The target is a barstar (barnase inhibitor) domain-containing protein from Cellulomonas.

Target sequence: MPTFDLDADVTHPADFNLVRGGGVALYLDPAVLREAEEGLETLAYDRTHIDAATWDELTLHDAVAAALDFPNYYGRNLDAMADCLGDVAHGDYGWNVERTGLAVTLANFGVFARRQPDLATALADLFTATSRYGLVFGHRLLWLLGVDDPRFQLGPVGGFSVPWNGREWLVSARE

Starting minibinder: MKKTKEEEMREFLKEVLRERGEFELADSIDDILDDYGYSAFEIFVDQFFDTLVESVFYYQNKKK

The predicted pose of the binder on its target:
């Protein structure tokens, strides 16, 4: 039973633990990820879904830029991405700030991370920094990372590993 | 349109801190950021992350 629904009804909205976890969370079971996406849609998040399975160091930039409406002058490197994600966090483009927040799903992120672990770690660090920056504008930005290995780890990101979603950290610890 | 992102960030942080009764810190935040820049900002966000998250949720709920 997911605890998010009960907590949102009584104590905290369903997205609270995702935001408090740093804005980036790992998902193993596609059904759990889909339920999280549906819950965020019910909360009126703007949602974007990207398949990262075939990403390389060039195509990841095209995918993120298209999904979040980066300007045509986007430089297609991580420094440029940090700048554009800062603009997204501020609300300049990529989502409607009248919505509750922005939720970006990266399906098959684990597949990409196995091929490009240093780049995947750098991206997760950047996503975490973006979510923290958004908070200082009152903006909730979430990154839901789909993986296929229950022992998957990225990090440390800012000194901490990227957390599992609240439903799966107990499941991922079992056999 | 007239404010920079930095100015908007500072105004929000002060608003959050004042809403929660942290008046001394709110009055000091500009000097702290002016003196220590982004490093002080990162330390502040790390130190007060839970407070900031809760204020975003309470602040957003009040607006809505």
């Amino acid at each position: 039973m997911p605890t998010f629904d009960l907590d949102a009804d009584v104590t905290h909205p369903a997205d609270f633990n995702l935001v408090r976890g740093g804005g980036v969370a790992l998902y193993l079971d596609p059904a759990v990820l889909r339920e999280a996406e549906e819950g965020l849609e019910t909360l009126a998040y703007d949602r974007t879904h990207i398949d990262a399975a075939t990403w390389d160091e060039l195509t990841l930039h095209d995918a993120v830029a298209a999904a979040l409406d980066f300007p045509n002058y986007y430089g297609r490197n991580l420094d440029a991405m940090a700048d554009c994600l800062g603009d997204v966090a501020h609300g300049d483009y990529g989502w409607n700030v009248e919505r509750t927040g922005l939720a970006v799903t990266l399906a098959n992120f684990g597949v990409f991370a196995r091929r490009q672990p240093d780049l995947a770690t750098a991206l997760a660090d950047l996503f975490t920094a973006t979510s923290r920056y958004g908070l200082v504008f009152g903006h909730r930005l979430l990154w839901l990372l789909g993986v296929d290995d229950p022992r998957f780890q990225l990090g440390p990101v800012g000194g901490f590993s990227v957390p599992w979603n609240g439903r799966e950290w107990l499941v991922s610890a079992r056999e | 349109m007239k404010k920079t992102k930095e100015e908007e960030m500072r105004e929000f942080l002060k608003e959050v801190l004042r809403e929660r009764g942290e008046f001394e810190l709110a009055d000091s935040i500009d000097d702290i950021l002016d003196d220590y820049g982004y490093s002080a900002f990162e330390i502040f966000v790390d130190q007060f992350f839970d407070t900031l998250v809760e204020s975003v949720f309470y602040y957003q709920n009040k607006k809505k």

All structures and binding changes here are computed predictions, not measurements.

## Design 1

Is binding lost, gained or preserved with L52N + V56I in the starting binder?

Prediction: Binding declines. In binder helix 3, L52 rests against target L135 and V56 against target G138. The variant has no reliable docked position. A polar asparagine may suit the leucine contact poorly, but the two changes cannot be judged separately. The starting binder remains the current lead.

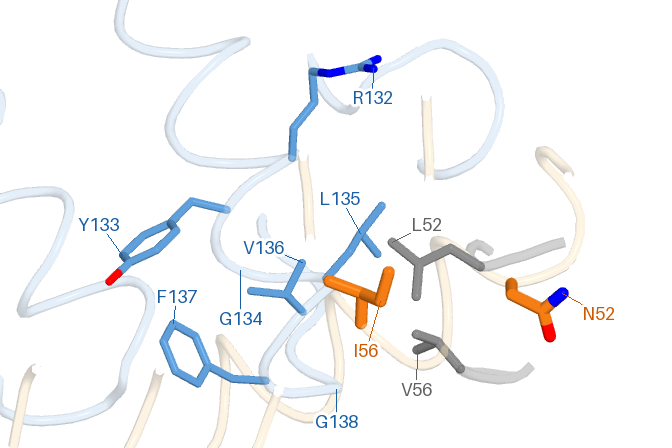
L52N + V56I overlaid on the earlier pose near target L135 and G138, with old side chains gray, new ones orange and target residues blue. These views use one predicted model apiece and draw its polar contacts as dashes; the text goes by what most predictions agree on, which may be fewer bonds.

## Design 2

How would K5R + L13I change the interaction with the target?

Prediction: It would strengthen it. In binder helix 1, R5 keeps the lysine's salt bridges to target D87 and D92 and its packing on H90 and F137, and adds a hydrogen bond to H90. I13 lacks the leucine's steady contact with target V136, which binder L52 now reaches. Arginine's broader hydrogen-bonding group may help, though neither change is tested alone. Both enter the current lead.

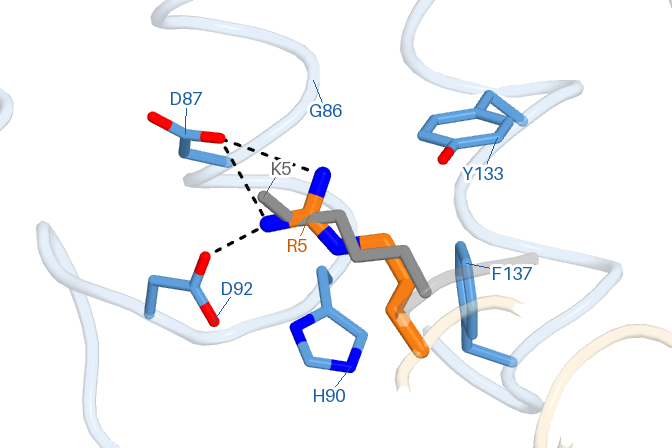
K5R with target D87, H90, D92 and F137.

## Design 3

What is your best estimate: does F49W strengthen, weaken or preserve binding?

Prediction: Strengthens it greatly, by this estimate. Binder F49, in helix 3, lies against target R20, R132 and L135. Tryptophan keeps the R132 and L135 contacts and hydrogen-bonds to the backbone of R20. Its larger ring and NH donor probably let it both fill the site and anchor there. Nearby contacts adjust, with binder I13 reaching target V136. W49 joins the current lead.

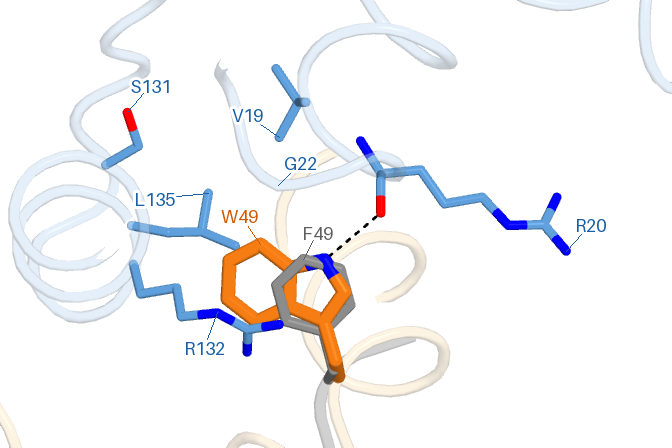
F49W with target V19, R20, R132 and L135.

## Design 4

In a word or two, what is the binding consequence of D50W + Q60D?

Prediction: Steep decline. In helix 3, binder D50's salt bridge to target R20 becomes simple packing. Binder Q60's hydrogen bonds to target R140 and the G138 backbone give way to a salt bridge with R140. The binder shifts, and its R5 loses target D87 and H90. Either change could be responsible, and neither is kept.

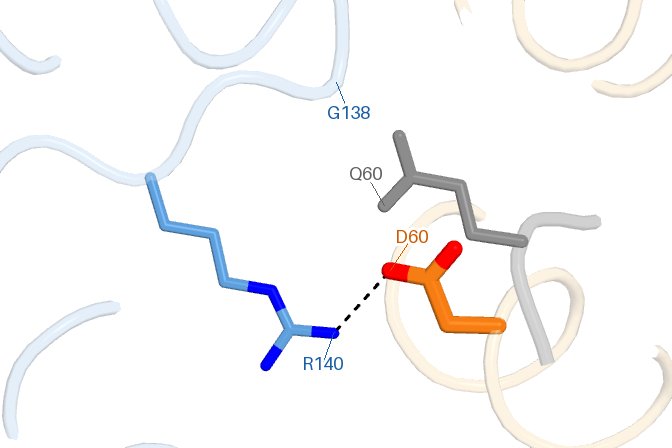
Q60D with target G138 and R140.

## Design 5

What binding outcome is expected for Q60S relative to the current lead?

Prediction: Likely much impaired. Binder Q60 hydrogen-bonds to target G138 and R140, whereas serine holds no steady contact. Glutamine's reach and its amide, both donor and acceptor, seem to matter, which would also fit the aspartate in design 4. Q60 stays.

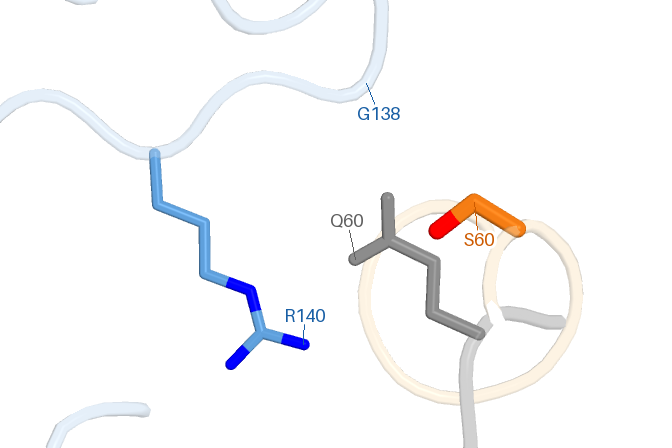
Q60S with target G138 and R140.

## Design 6

Up, down or flat: how does W49L affect binding?

Prediction: Sharply down. Binder W49 bonds to the backbone of target R20 and covers R132 and L135. With leucine, the complex has no dependable arrangement. Leucine is smaller and has no side-chain donor, so hydrophobicity alone appears insufficient. The current lead keeps W49.

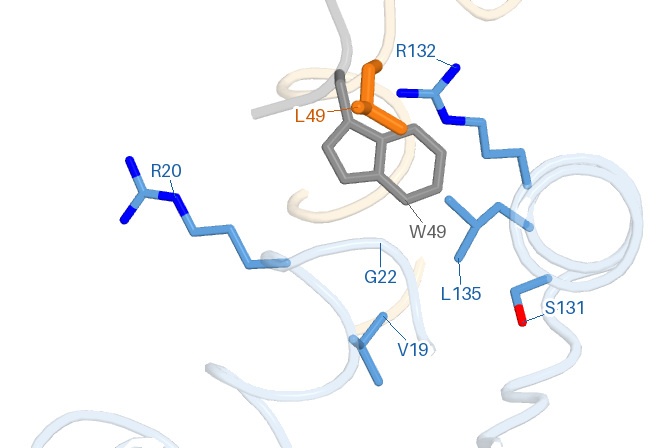
W49L with target R20, R132 and L135.

## Design 7

Is binding lost, gained or preserved with W49Y?

Prediction: Binding declines steeply. The binder's tyrosine hydrogen-bonds to the backbone of target V19 instead of R20 and packs against R20 and L135, but misses R132. Since phenylalanine and leucine also trail tryptophan, the site probably favors the double ring's size and shape along with its donor. Tyrosine is rejected.

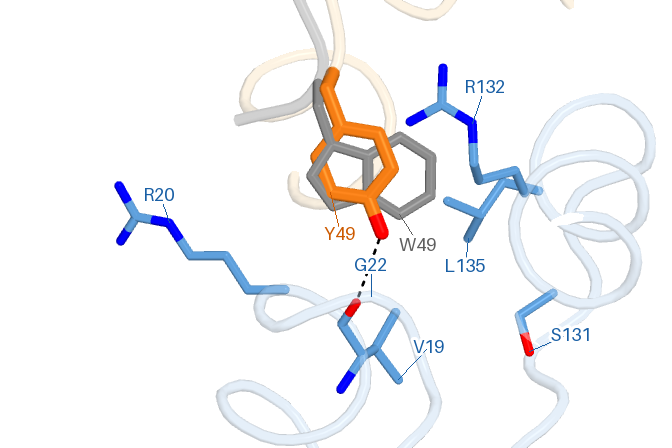
W49Y with target V19, R20, R132 and L135.

## Design 8

How would F41L change the interaction with the target?

Prediction: It would weaken it. Binder F41, in helix 3, sits against target V136, which leucine only grazes. Binder E8 also loses its contact with target F137. The smaller side chain probably leaves this nonpolar patch underfilled, so F41 is retained.

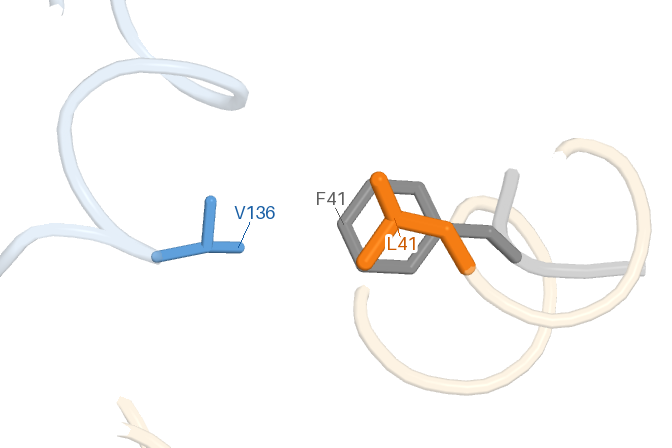
F41L with target V136.

## Design 9

By your best estimate, does F41Y strengthen, weaken or preserve binding?

Prediction: Weakens it greatly, by this estimate. Tyrosine keeps the target V136 contact and adds packing and backbone hydrogen bonds with target R132 and Y133. Meanwhile, binder R5 loses its hydrogen bond to target H90, and binder E8 leaves target F137. Accommodating the hydroxyl may disturb helix 1, though the contacts do not fully explain the drop. The current lead stands.

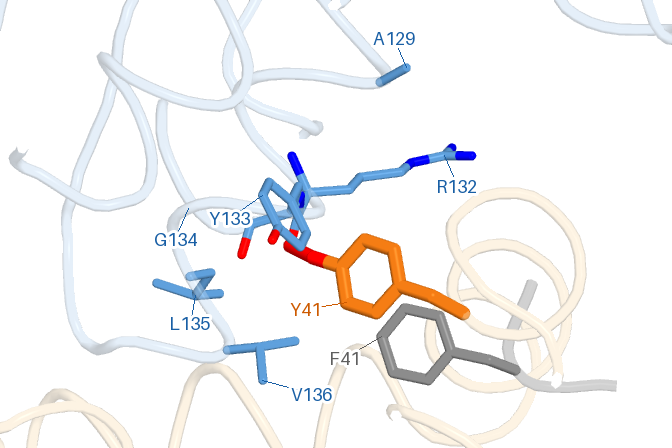
F41Y with target R132, Y133 and V136.

## Design 10

In a word or two, what does V53E do to binding?

Prediction: Major decline. Binder V53, in helix 3, nestles among target F16, V19, R20 and L135. With glutamate, no convincing complex emerges. Burying a charge among mostly nonpolar neighbors probably costs more than pairing with R20 could repay. V53 stays.

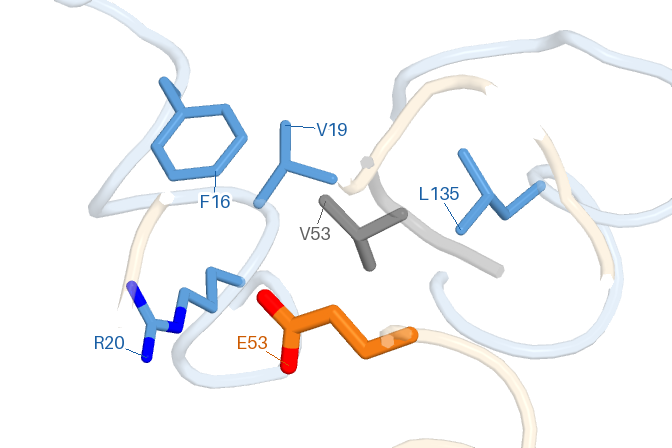
V53E overlaid on the earlier pose, with target F16, V19, R20 and L135.

## Design 11

How is F57G expected to bind relative to the current lead?

Prediction: Likely far more weakly. Binder F57, in helix 3, spans target P13, D15, F16, V19 and R140. The glycine variant's placement is uncertain. Removing the ring presumably empties this broad site, and glycine may also loosen the helix. The change is discarded.

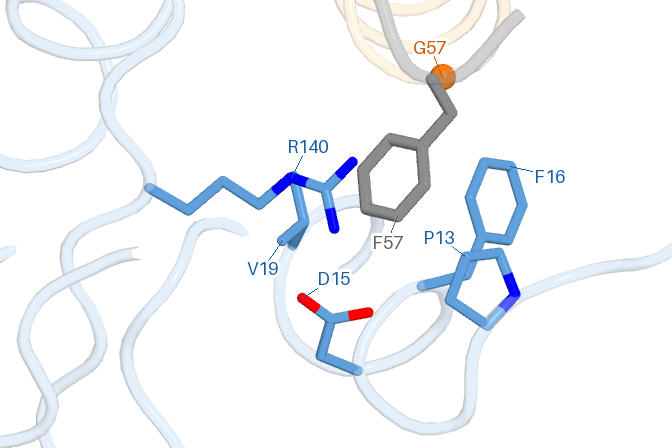
F57G with target P13, D15, F16, V19 and R140.

## Design 12

Up, down or flat: how does F41N affect binding?

Prediction: Far down. Asparagine replaces the binder ring that covers target V136, and the variant cannot be docked with confidence. Taken with leucine and tyrosine, this suggests that position 41 needs both bulk and a wholly nonpolar side chain. F41 remains.

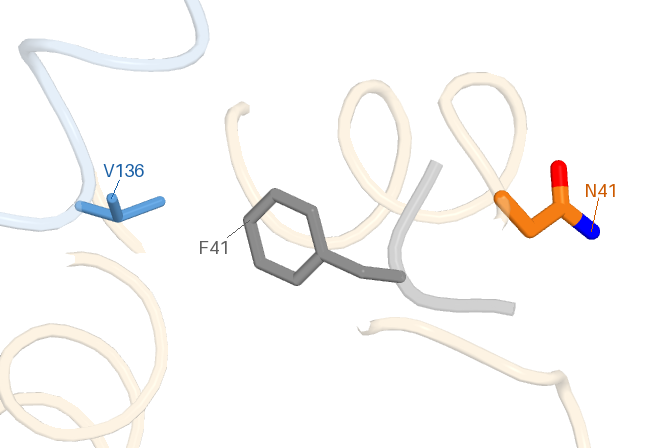
F41N overlaid on the earlier pose, with target V136.

## Design 13

Is binding lost, gained or preserved with F57S?

Prediction: Binding falls substantially. Of the target residues that binder F57 touches, serine retains only F16. It lacks glycine's unusual backbone flexibility yet also fares badly, which points to the missing ring as the shared cause. The current lead keeps F57.

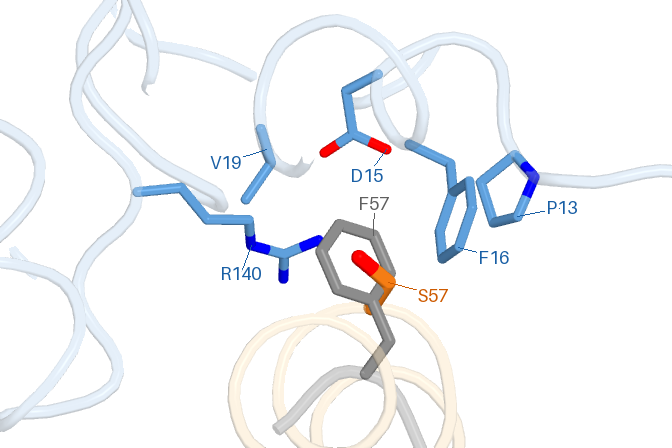
F57S with target P13, D15, F16, V19 and R140.

## Design 14

How would D46T + F57R change the interaction with the target?

Prediction: It would weaken it severely. In helix 3, the binder gives up the aspartate that pairs with target R132 and puts a positive charge in place of the ring beside target F16 and R140. No trustworthy binding arrangement results. Losing F57 could suffice, given designs 11 and 13, so threonine's effect is unknown. Neither change is kept.

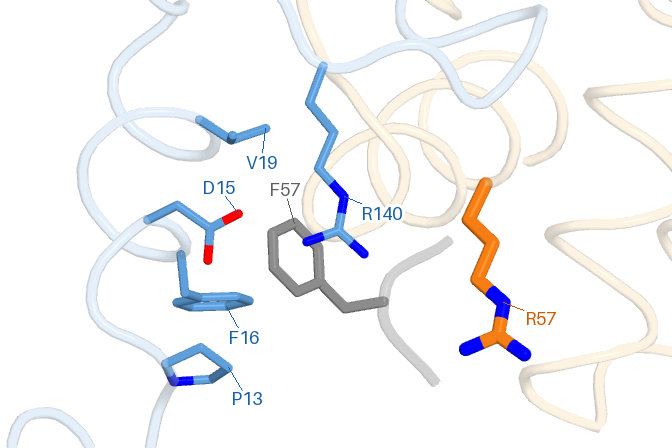
F57R overlaid on the earlier pose, with target F16, V19 and R140.

## Design 15

What is your best estimate: does I13Y strengthen, weaken or preserve binding?

Prediction: Preserves it, by this estimate. In binder helix 1, tyrosine contacts target V136 as isoleucine does. Elsewhere, binder Y38 reaches target Y133, binder V45 leaves target R132, and binder D50 trades its salt bridge to target R20 for packing. These shifts may offset one another. With no clear gain, I13 stays.

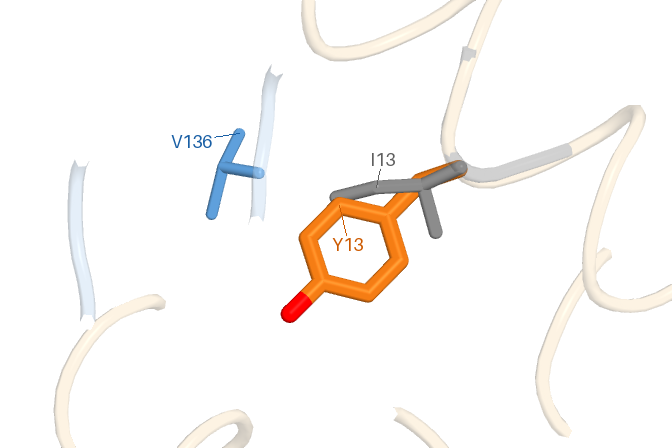
I13Y with target V136.

## Design 16

In a word or two, what is the binding consequence of V45T?

Prediction: Sharp decline. Binder V45, in helix 3, leans on target R132. Threonine swaps a methyl for a hydroxyl, and the docking becomes unreliable. That contact disappears harmlessly in design 15, so its loss is a poor explanation; the hydroxyl may instead upset nonpolar packing within the binder. V45 is retained.

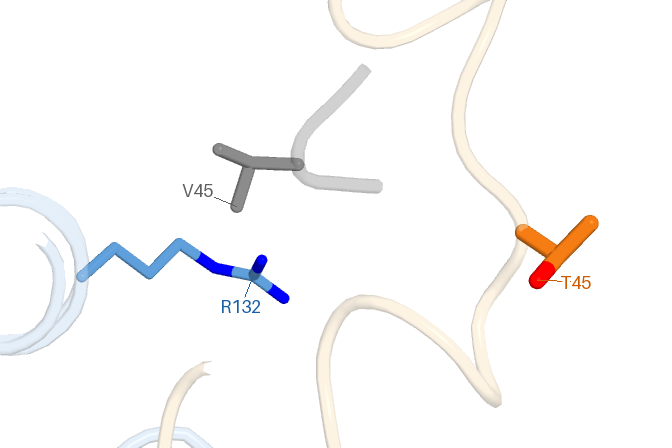
V45T overlaid on the earlier pose, with target R132.

## Design 17

What binding outcome is expected for D46V relative to the current lead?

Prediction: Likely much improved. Binder D46's salt bridge with target R132 gives way to valine packing on the same arginine. Binder W49 adds a hydrogen bond to the target V19 backbone and packs against R20, while binder V45 and L52 lose their contacts. Arginine's long side chain offers a surface for nonpolar packing, and valine may exploit it while letting W49 settle better. V46 joins the current lead.

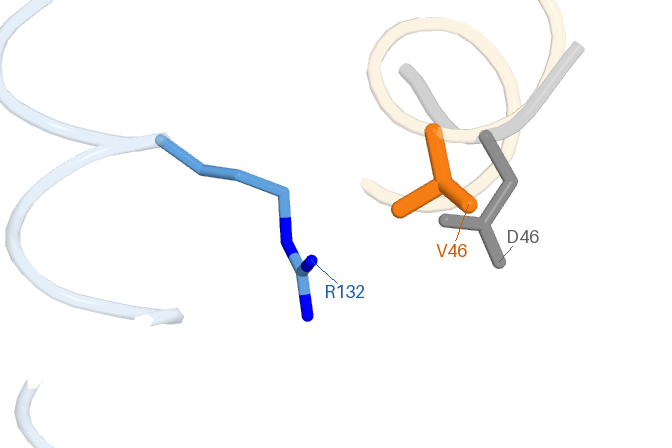
D46V with target R132.

## What the target favors

The best design carries K5R + L13I + D46V + F49W. It has a confidently modelled interface and is predicted to bind far better than the starting binder.

Final sequence: MKKTREEEMREFIKEVLRERGEFELADSIDDILDDYGYSAFEIFVVQFWDTLVESVFYYQNKKK

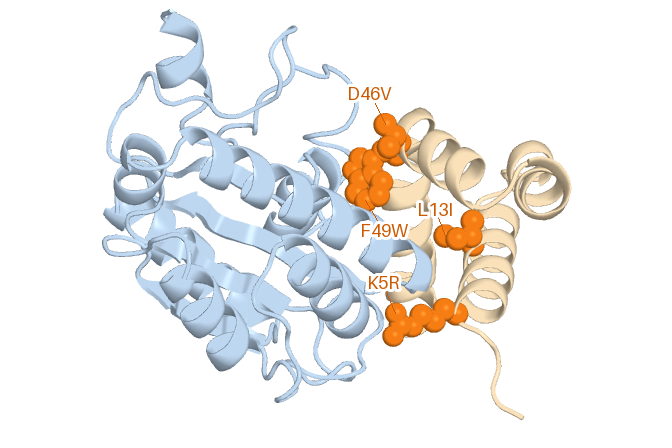
The final complex, with the target pale blue, the binder pale orange and side chains that differ from the start as orange spheres.

The predictions favor a largely nonpolar face on binder helix 3. Position 49 prefers tryptophan, which bonds to the backbone of target V19 and R20 and covers R132 and L135. Position 57 needs a broad ring like phenylalanine against target F16 and its neighbors, and position 41 prefers phenylalanine on target V136. Valine suits positions 45, 46 and 53, and at 46 it outperforms a salt-bridging aspartate.

Polar contacts flank this face. Binder Q60 reaches target G138 and R140, and binder D50 and E54 pair with target R20. On helix 1, R5 engages target D87, H90 and D92, although its benefit is seen only together with L13I. Binder M9 and F12 cover target V136 and F137, and position 13 tolerates isoleucine or tyrosine.

The predictions argue against shrinking binder residues 41, 49, 57 or 60, adding a hydroxyl at 41 or 45, or placing a negative charge at 53. Extra hydrogen bonds or salt bridges do not by themselves ensure stronger predicted binding.